A nanobody variant series against a WxL domain-containing protein from Chloroflexota

Target sequence: MEKKEGTSWLCRYRLSKYSEDIEAYRGNEDEFHHLFKPYEVMEREGNVLLNIGIDEIWDLVTGASSDYFNNANAQIGVGDSSTAANASQTDLQAATNKTYKGMESGYPTSTAQKVTFKSSFGSSEANYAWNEWVVKQSSSAICLNRKAESLGTKSAGTWTLEVDITLS

Starting nanobody (VHH): QGQLVESGGGLVQPGGSLRLSCADAGDISRISFMAWYRQAPGKERELVALIRSSGTIDYADFVKGRFTISRDNAKSTLYLQMNSLKPEDTAMYYCARKDYGSPSGIYWGQGTRVTVSA

Co-folded model of the target and the binder:
Amino acid sequence: MEKKEGTSWLCRYRLSKYSEDIEAYRGNEDEFHHLFKPYEVMEREGNVLLNIGIDEIWDLVTGASSDYFNNANAQIGVGDSSTAANASQTDLQAATNKTYKGMESGYPTSTAQKVTFKSSFGSSEANYAWNEWVVKQSSSAICLNRKAESLGTKSAGTWTLEVDITLS
Amino acid sequence: QGQLVESGGGLVQPGGSLRLSCADAGDISRISFMAWYRQAPGKERELVALIRSSGTIDYADFVKGRFTISRDNAKSTLYLQMNSLKPEDTAMYYCARKDYGSPSGIYWGQGTRVTVSA
Repeated sequence: MEKKEGTSWLCRYRLSKYSEDIEAYRGNEDEFHHLFKPYEVMEREGNVLLNIGIDEIWDLVTGASSDYFNNANAQIGVGDSSTAANASQTDLQAATNKTYKGMESGYPTSTAQKVTFKSSFGSSEANYAWNEWVVKQSSSAICLNRKAESLGTKSAGTWTLEVDITLS
Repeated sequence: QGQLVESGGGLVQPGGSLRLSCADAGDISRISFMAWYRQAPGKERELVALIRSSGTIDYADFVKGRFTISRDNAKSTLYLQMNSLKPEDTAMYYCARKDYGSPSGIYWGQGTRVTVSA
């Protein structure tokens, strides 16, 4: 077996759909997730790491950037575009039906070569088809990655998207 | 670090053209990238086009070949040539500059308004 240099970029994500609205629990979302059970949980894999995101990773690593994907600035964006993902894209592809939400309290987390981003969209938010998502930081509006996949149509309740990225 | 001053916005009919300019008096050797962003009312600011010091250019997909970013180093000016304008392009357009090693992040201009209306 030929062995190549390489790093595995593995993305797994979980979408939890709740009938209840998380809005009263903003800043204490762990309580919401403990009190209520989702009526549906979807687990999926894969994403495309964007060229602009790779460049920003290197700028962050070298100290050329301080636009961290941290609690204050990281966002998960969702939209209704089914456009196939490719590395030259820079953001969600939806024209109008797109929403970005900041991190839940305590996120992102970083443990054992894995980072986890987590955002919740309340009853009045992102009520359209979810066909794509990105991880983005709001400081310079640079997206790390994008996934195109149908996750259903939101009309009410809370949808919580949790994105795990492991480098190995 | 100089102030970024945008100009060239205005009212234009669909299909028209505008050329945005951004005067930048800062030290050119420190630039990591310069970019144009836009923000429509009630929407988040979004990247339009980015040019890195290496010359690498990225465009948002909605641009679809209609806009061209460029920088004239002798004039210390960043440009955005906007052709085939659509009503959806209506927004405040911001010039942005990111320097290597900057702890404060991006420098933003005050913006120039573009309105595309029949």

The target site combined an acidic helical surface (I52, D55, E56, D59), the adjoining A64–D67 loop, a patch around S140 and I142, and a loop bearing Q89 and Q93. The binder initially met the helical surface with CDR2, reached E56 and the A64 loop with CDR3, and set framework residues Y37 and D61 against target S140 and Q93, respectively. Numbering runs sequentially along each chain and follows no antibody scheme. All structures and binding outcomes were computed, and none was measured.

1. R52N replaced a CDR2 arginine that lay against target D55 and formed salt bridges with target D55 and D59. Note on R52N: predicted binding went down. The variant could not be placed reliably on the target. A short, neutral amide probably could not stand in for a long cation between two carboxylates. The starting sequence remained the working design.

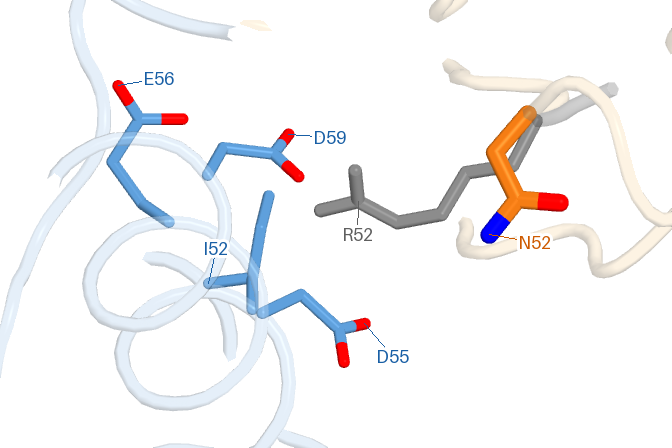
R52N laid onto the earlier design's pose near target I52, D55, E56 and D59, with the old side chain gray, the new one orange and target residues blue. Here and below, any dashes link polar atoms that lie close in one sampled model; the description keeps to bonds found in a majority of the models.

2. F33Y was combined with R52N. In CDR1, F33 had no consistent target partner, while R52 bridged the two target aspartates. In this binder, the pair reduced predicted binding. No dependable binding geometry emerged, suggesting that the added hydroxyl could not compensate for the missing arginine. Neither edit was kept.

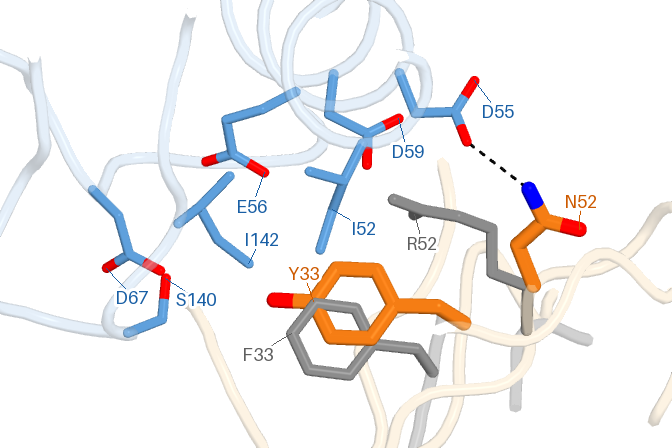
R52N and F33Y with target I52, D55, E56, D59, D67, S140 and I142.

3. S32V changed a CDR1 serine that only grazed target D59. The binder with S32V was a stronger predicted hit than the working design. V32 rested against target A64, and the meeting of two small nonpolar side chains plausibly offered more than the serine's glancing contact. S32V was carried forward.

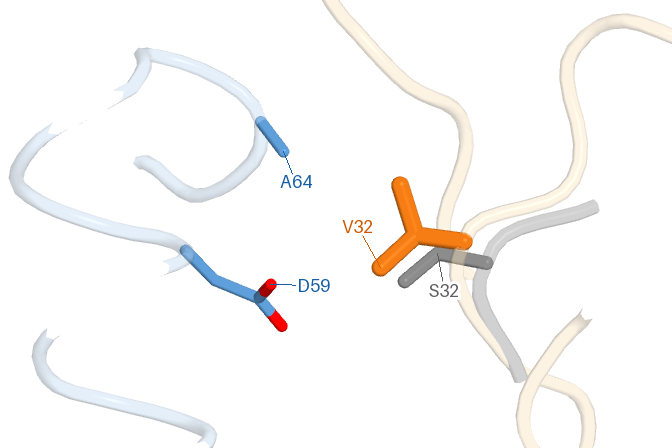
S32V with target D59 and A64.

4. F33Y was paired with G55D in CDR2. In the working design, F33 now leaned on target I142, while binder G55 had no lasting contact. Following these edits, the modelled complex showed improved binding. Y33 only skimmed target E56, D59, D67, S140 and I142, and binder D55 found no regular partner. These contacts did not explain the gain, and neither edit could be credited alone. Both entered the working design.

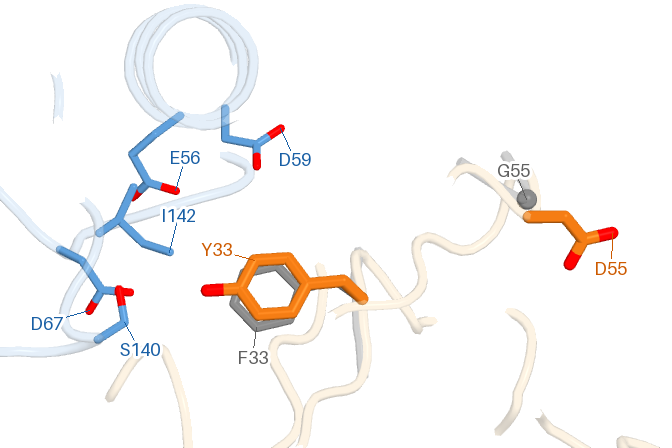
F33Y and G55D with target E56, D59, D67, S140 and I142.

5. R52K came with D99S in CDR3. R52 lay along target D55 and paired with target D59, while binder D99 brushed target A64. The predicted effect on the target was a large impairment. The variant had no trustworthy placement. Lysine kept the charge but may have lacked the reach and hydrogen-bonding geometry of arginine, although D99S could also have been responsible. Both were dropped.

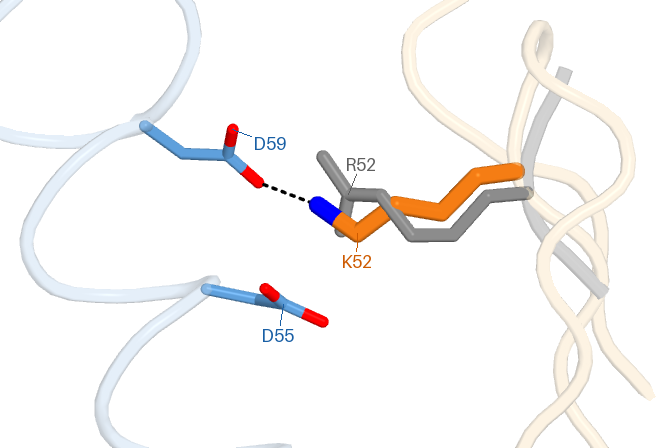
R52K with target D55 and D59.

6. R52S, on its own, replaced the arginine contacting target D55 and D59. Note on R52S: predicted binding fell sharply. No convincing complex was obtained. This single edit tied the loss to position 52, where serine presumably offered neither the length nor the charge to engage the acids. The working design kept R52.

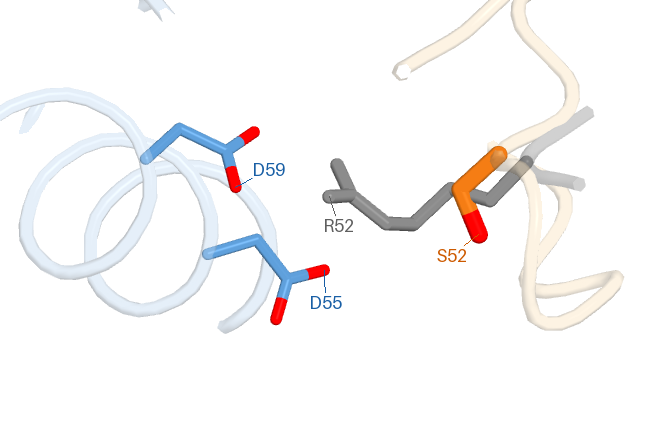
R52S with target D55 and D59.

7. Y33S and R52N changed the tyrosine lying loosely among the target's acids, S140 and I142, and the arginine paired with target D59. In this binder, the edits greatly reduced expected binding. The variant's position on the target was unresolved. R52N had already been unfavorable alone, and removing the ring may have added to the cost, though that was not isolated. Neither was retained.

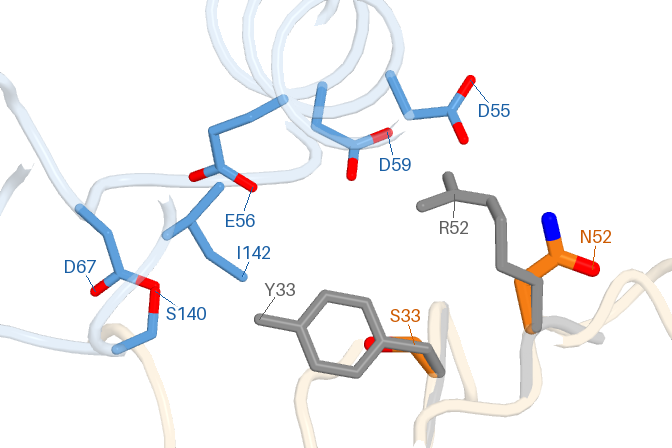
R52N and Y33S laid onto the earlier design's pose, with target D55, E56, D59, D67, S140 and I142.

8. K98Y and G105Y put two tyrosines into CDR3. Binder K98 had formed salt bridges with target E56 and D67 and sat against target S65, with a hydrogen bond to it. G105 had lightly touched target S66 and D67. The binder with both edits was a far weaker predicted hit than the working design. Its contacts could not be assigned. Lost charge pairing, crowding at the former glycine, or both could have accounted for this. The edits were discarded.

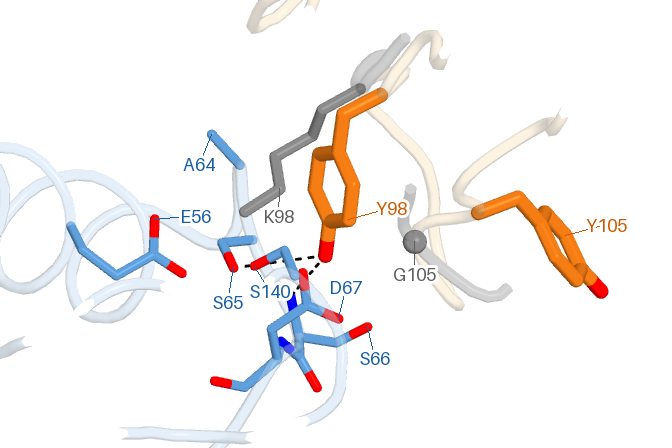
K98Y and G105Y with target E56, A64, S65, S66, D67 and S140.

9. R52N was joined by I106T in CDR3. R52 had engaged target D55 and D59, and I106 had rested on target S140. Following these edits, the computed complex showed severely impaired binding. No reliable arrangement was found. Loss of the arginine was the likelier cause, given the earlier trials, and the effect of I106T could not be separated from it. The working design was unchanged.

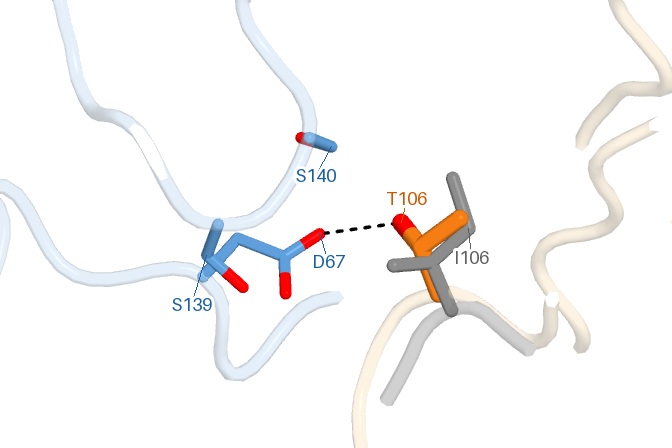
I106T with target D67, S139 and S140.

10. D58W in CDR2 accompanied G105N in CDR3. Binder D58 sat against target I52, close to the like charge of target D55, and G105 skirted target S66 and D67. On this target, the pair was predicted to be a major impairment. The model gave no credible docking. Any relief of charge repulsion was apparently outweighed, perhaps by the bulk of tryptophan or the loss of glycine's backbone freedom. Both were set aside.

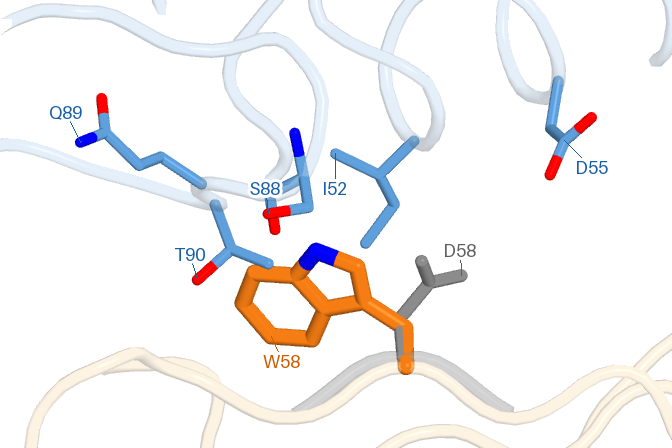
D58W laid onto the earlier design's pose, with target I52, D55, S88, Q89 and T90.

11. K98R and I106T changed the lysine contacting target E56, S65 and D67 and the isoleucine against target S140. Note on this pair: predicted binding went up. R98 kept the lysine's partners and added a salt bridge to target D59 and a hydrogen bond to target S140. T106 hydrogen-bonded to target D67, and binder Y33 settled onto target I142. Arginine's broad guanidinium group probably suited the cluster of acids, but threonine's hydroxyl may also have contributed. Both were carried forward.

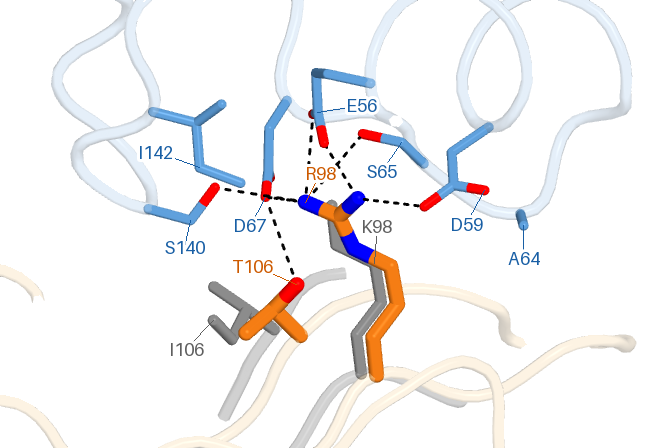
K98R and I106T with target E56, D59, A64, S65, D67, S140 and I142.

12. Y33H and T106N replaced the ring lying on target I142 and the threonine bonded to target D67. In this binder, the edits did not appreciably alter predicted binding. H33 made only marginal contact with target I142, while N106 preserved the hydrogen bond. Both positions seemed to allow some variation, although opposing effects could have cancelled. The working design kept Y33 and T106.

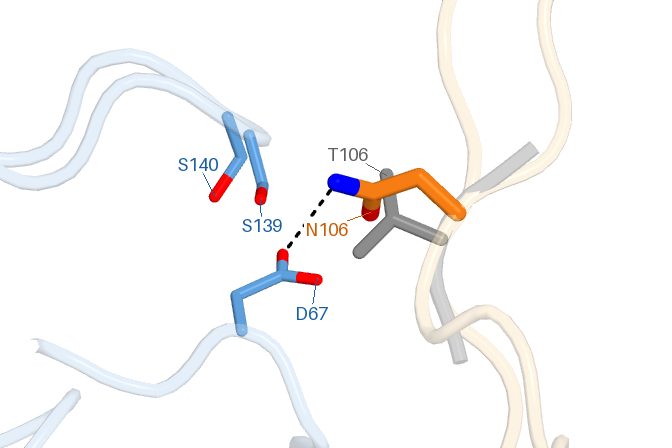
T106N with target D67, S139 and S140.

13. R98Y and D99W changed neighboring CDR3 residues. R98 had linked target E56, D59, D67, S65 and S140, whereas D99 just reached target A64. The binder with these edits was a much weaker predicted hit than the working design. Its bound orientation was uncertain. As in trial 8, tyrosine removed the cation facing the acidic cluster, a likely cause, but each time a second bulky edit came along. Neither edit was adopted.

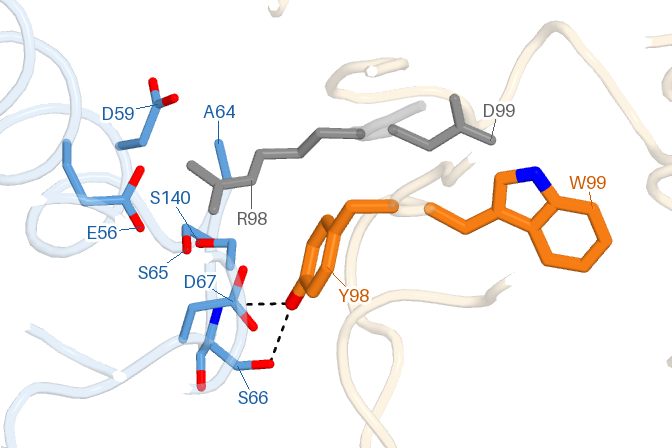
R98Y and D99W with target E56, D59, A64, S65, S66, D67 and S140.

14. Y59T in CDR2 was combined with Y100F in CDR3. Binder Y59 had faint contact with target S88 and T90, and binder Y100 lay over target A64. Following these edits, the modelled complex showed improved binding. T59 grazed target T90, and F100 stayed on target A64. A less polar ring may have suited the alanine, but the contacts changed too little to explain the gain or assign it to one edit. Both joined the working design.

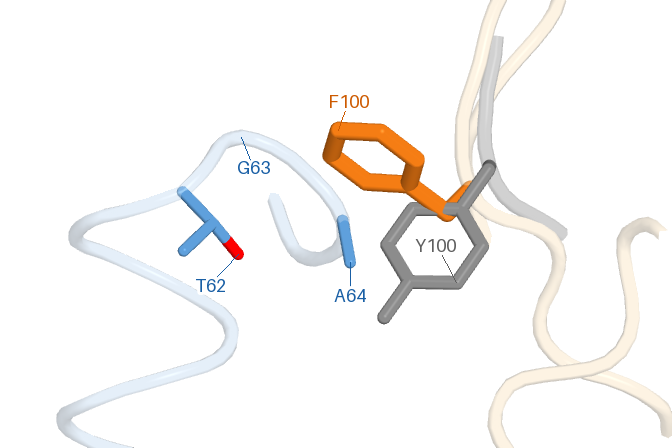
Binder Y100F with target T62, G63 and A64.

15. T106N alone replaced a threonine that by now only brushed target D67. On this target, the edit was predicted to be a probable wash. N106 lightly touched target D67 and S140, and binder F62 gained contact with target Q93, A94 and A95 without evident benefit. The two small polar residues appeared roughly interchangeable here. T106 stayed.

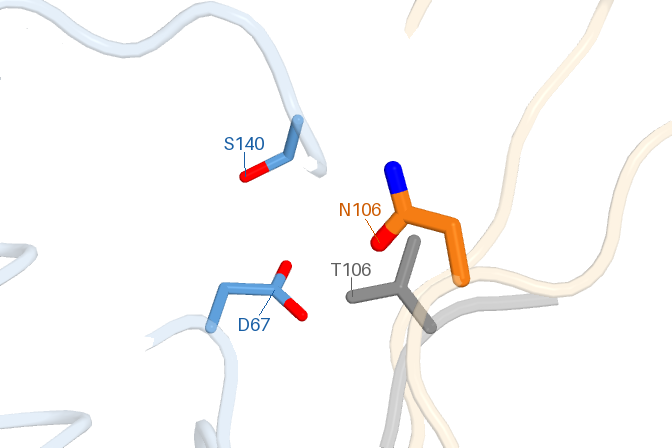
T106N with target D67 and S140.

The best design overall came from trial 14 and carried S32V, F33Y, G55D, Y59T, K98R, Y100F and I106T. Its predicted binding ranked far above that of the start, and its interface was modelled with confidence.

Final nanobody: QGQLVESGGGLVQPGGSLRLSCADAGDISRIVYMAWYRQAPGKERELVALIRSSDTIDTADFVKGRFTISRDNAKSTLYLQMNSLKPEDTAMYYCARRDFGSPSGTYWGQGTRVTVSA

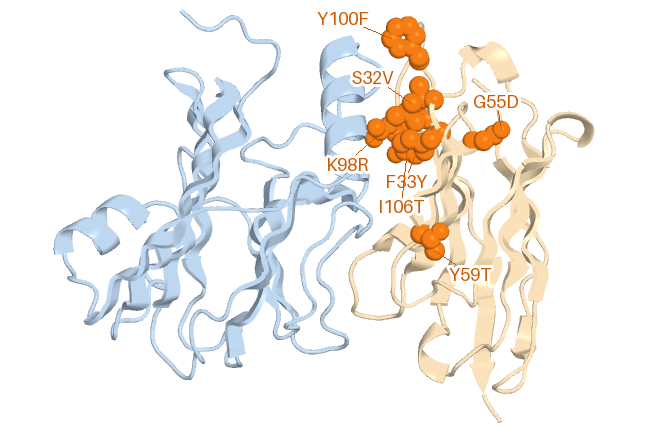
The whole final complex, with the target pale blue, the binder pale orange and side chains that differ from the start as orange spheres.

The predictions favored a binder that met this target's acids with two arginines: R52 against target D55 and D59, and R98 among target E56, D59 and D67. Around them, the best design placed aromatic side chains, with F100 on target A64, Y33 on target I142, and framework Y37 and W108 on target S140. Binder D58 rested on target I52, and binder D61 hydrogen-bonded to target Q93. Valine was preferred to serine at binder position 32, and position 106 accepted threonine or asparagine.

The predictions argued most clearly against replacing R52, since every variant lacking it ranked lower, even one with lysine. They also disfavored the combinations that put tyrosine at binder position 98, tryptophan at 58 or 99, or a larger residue in place of G105, although none of those edits was tried alone.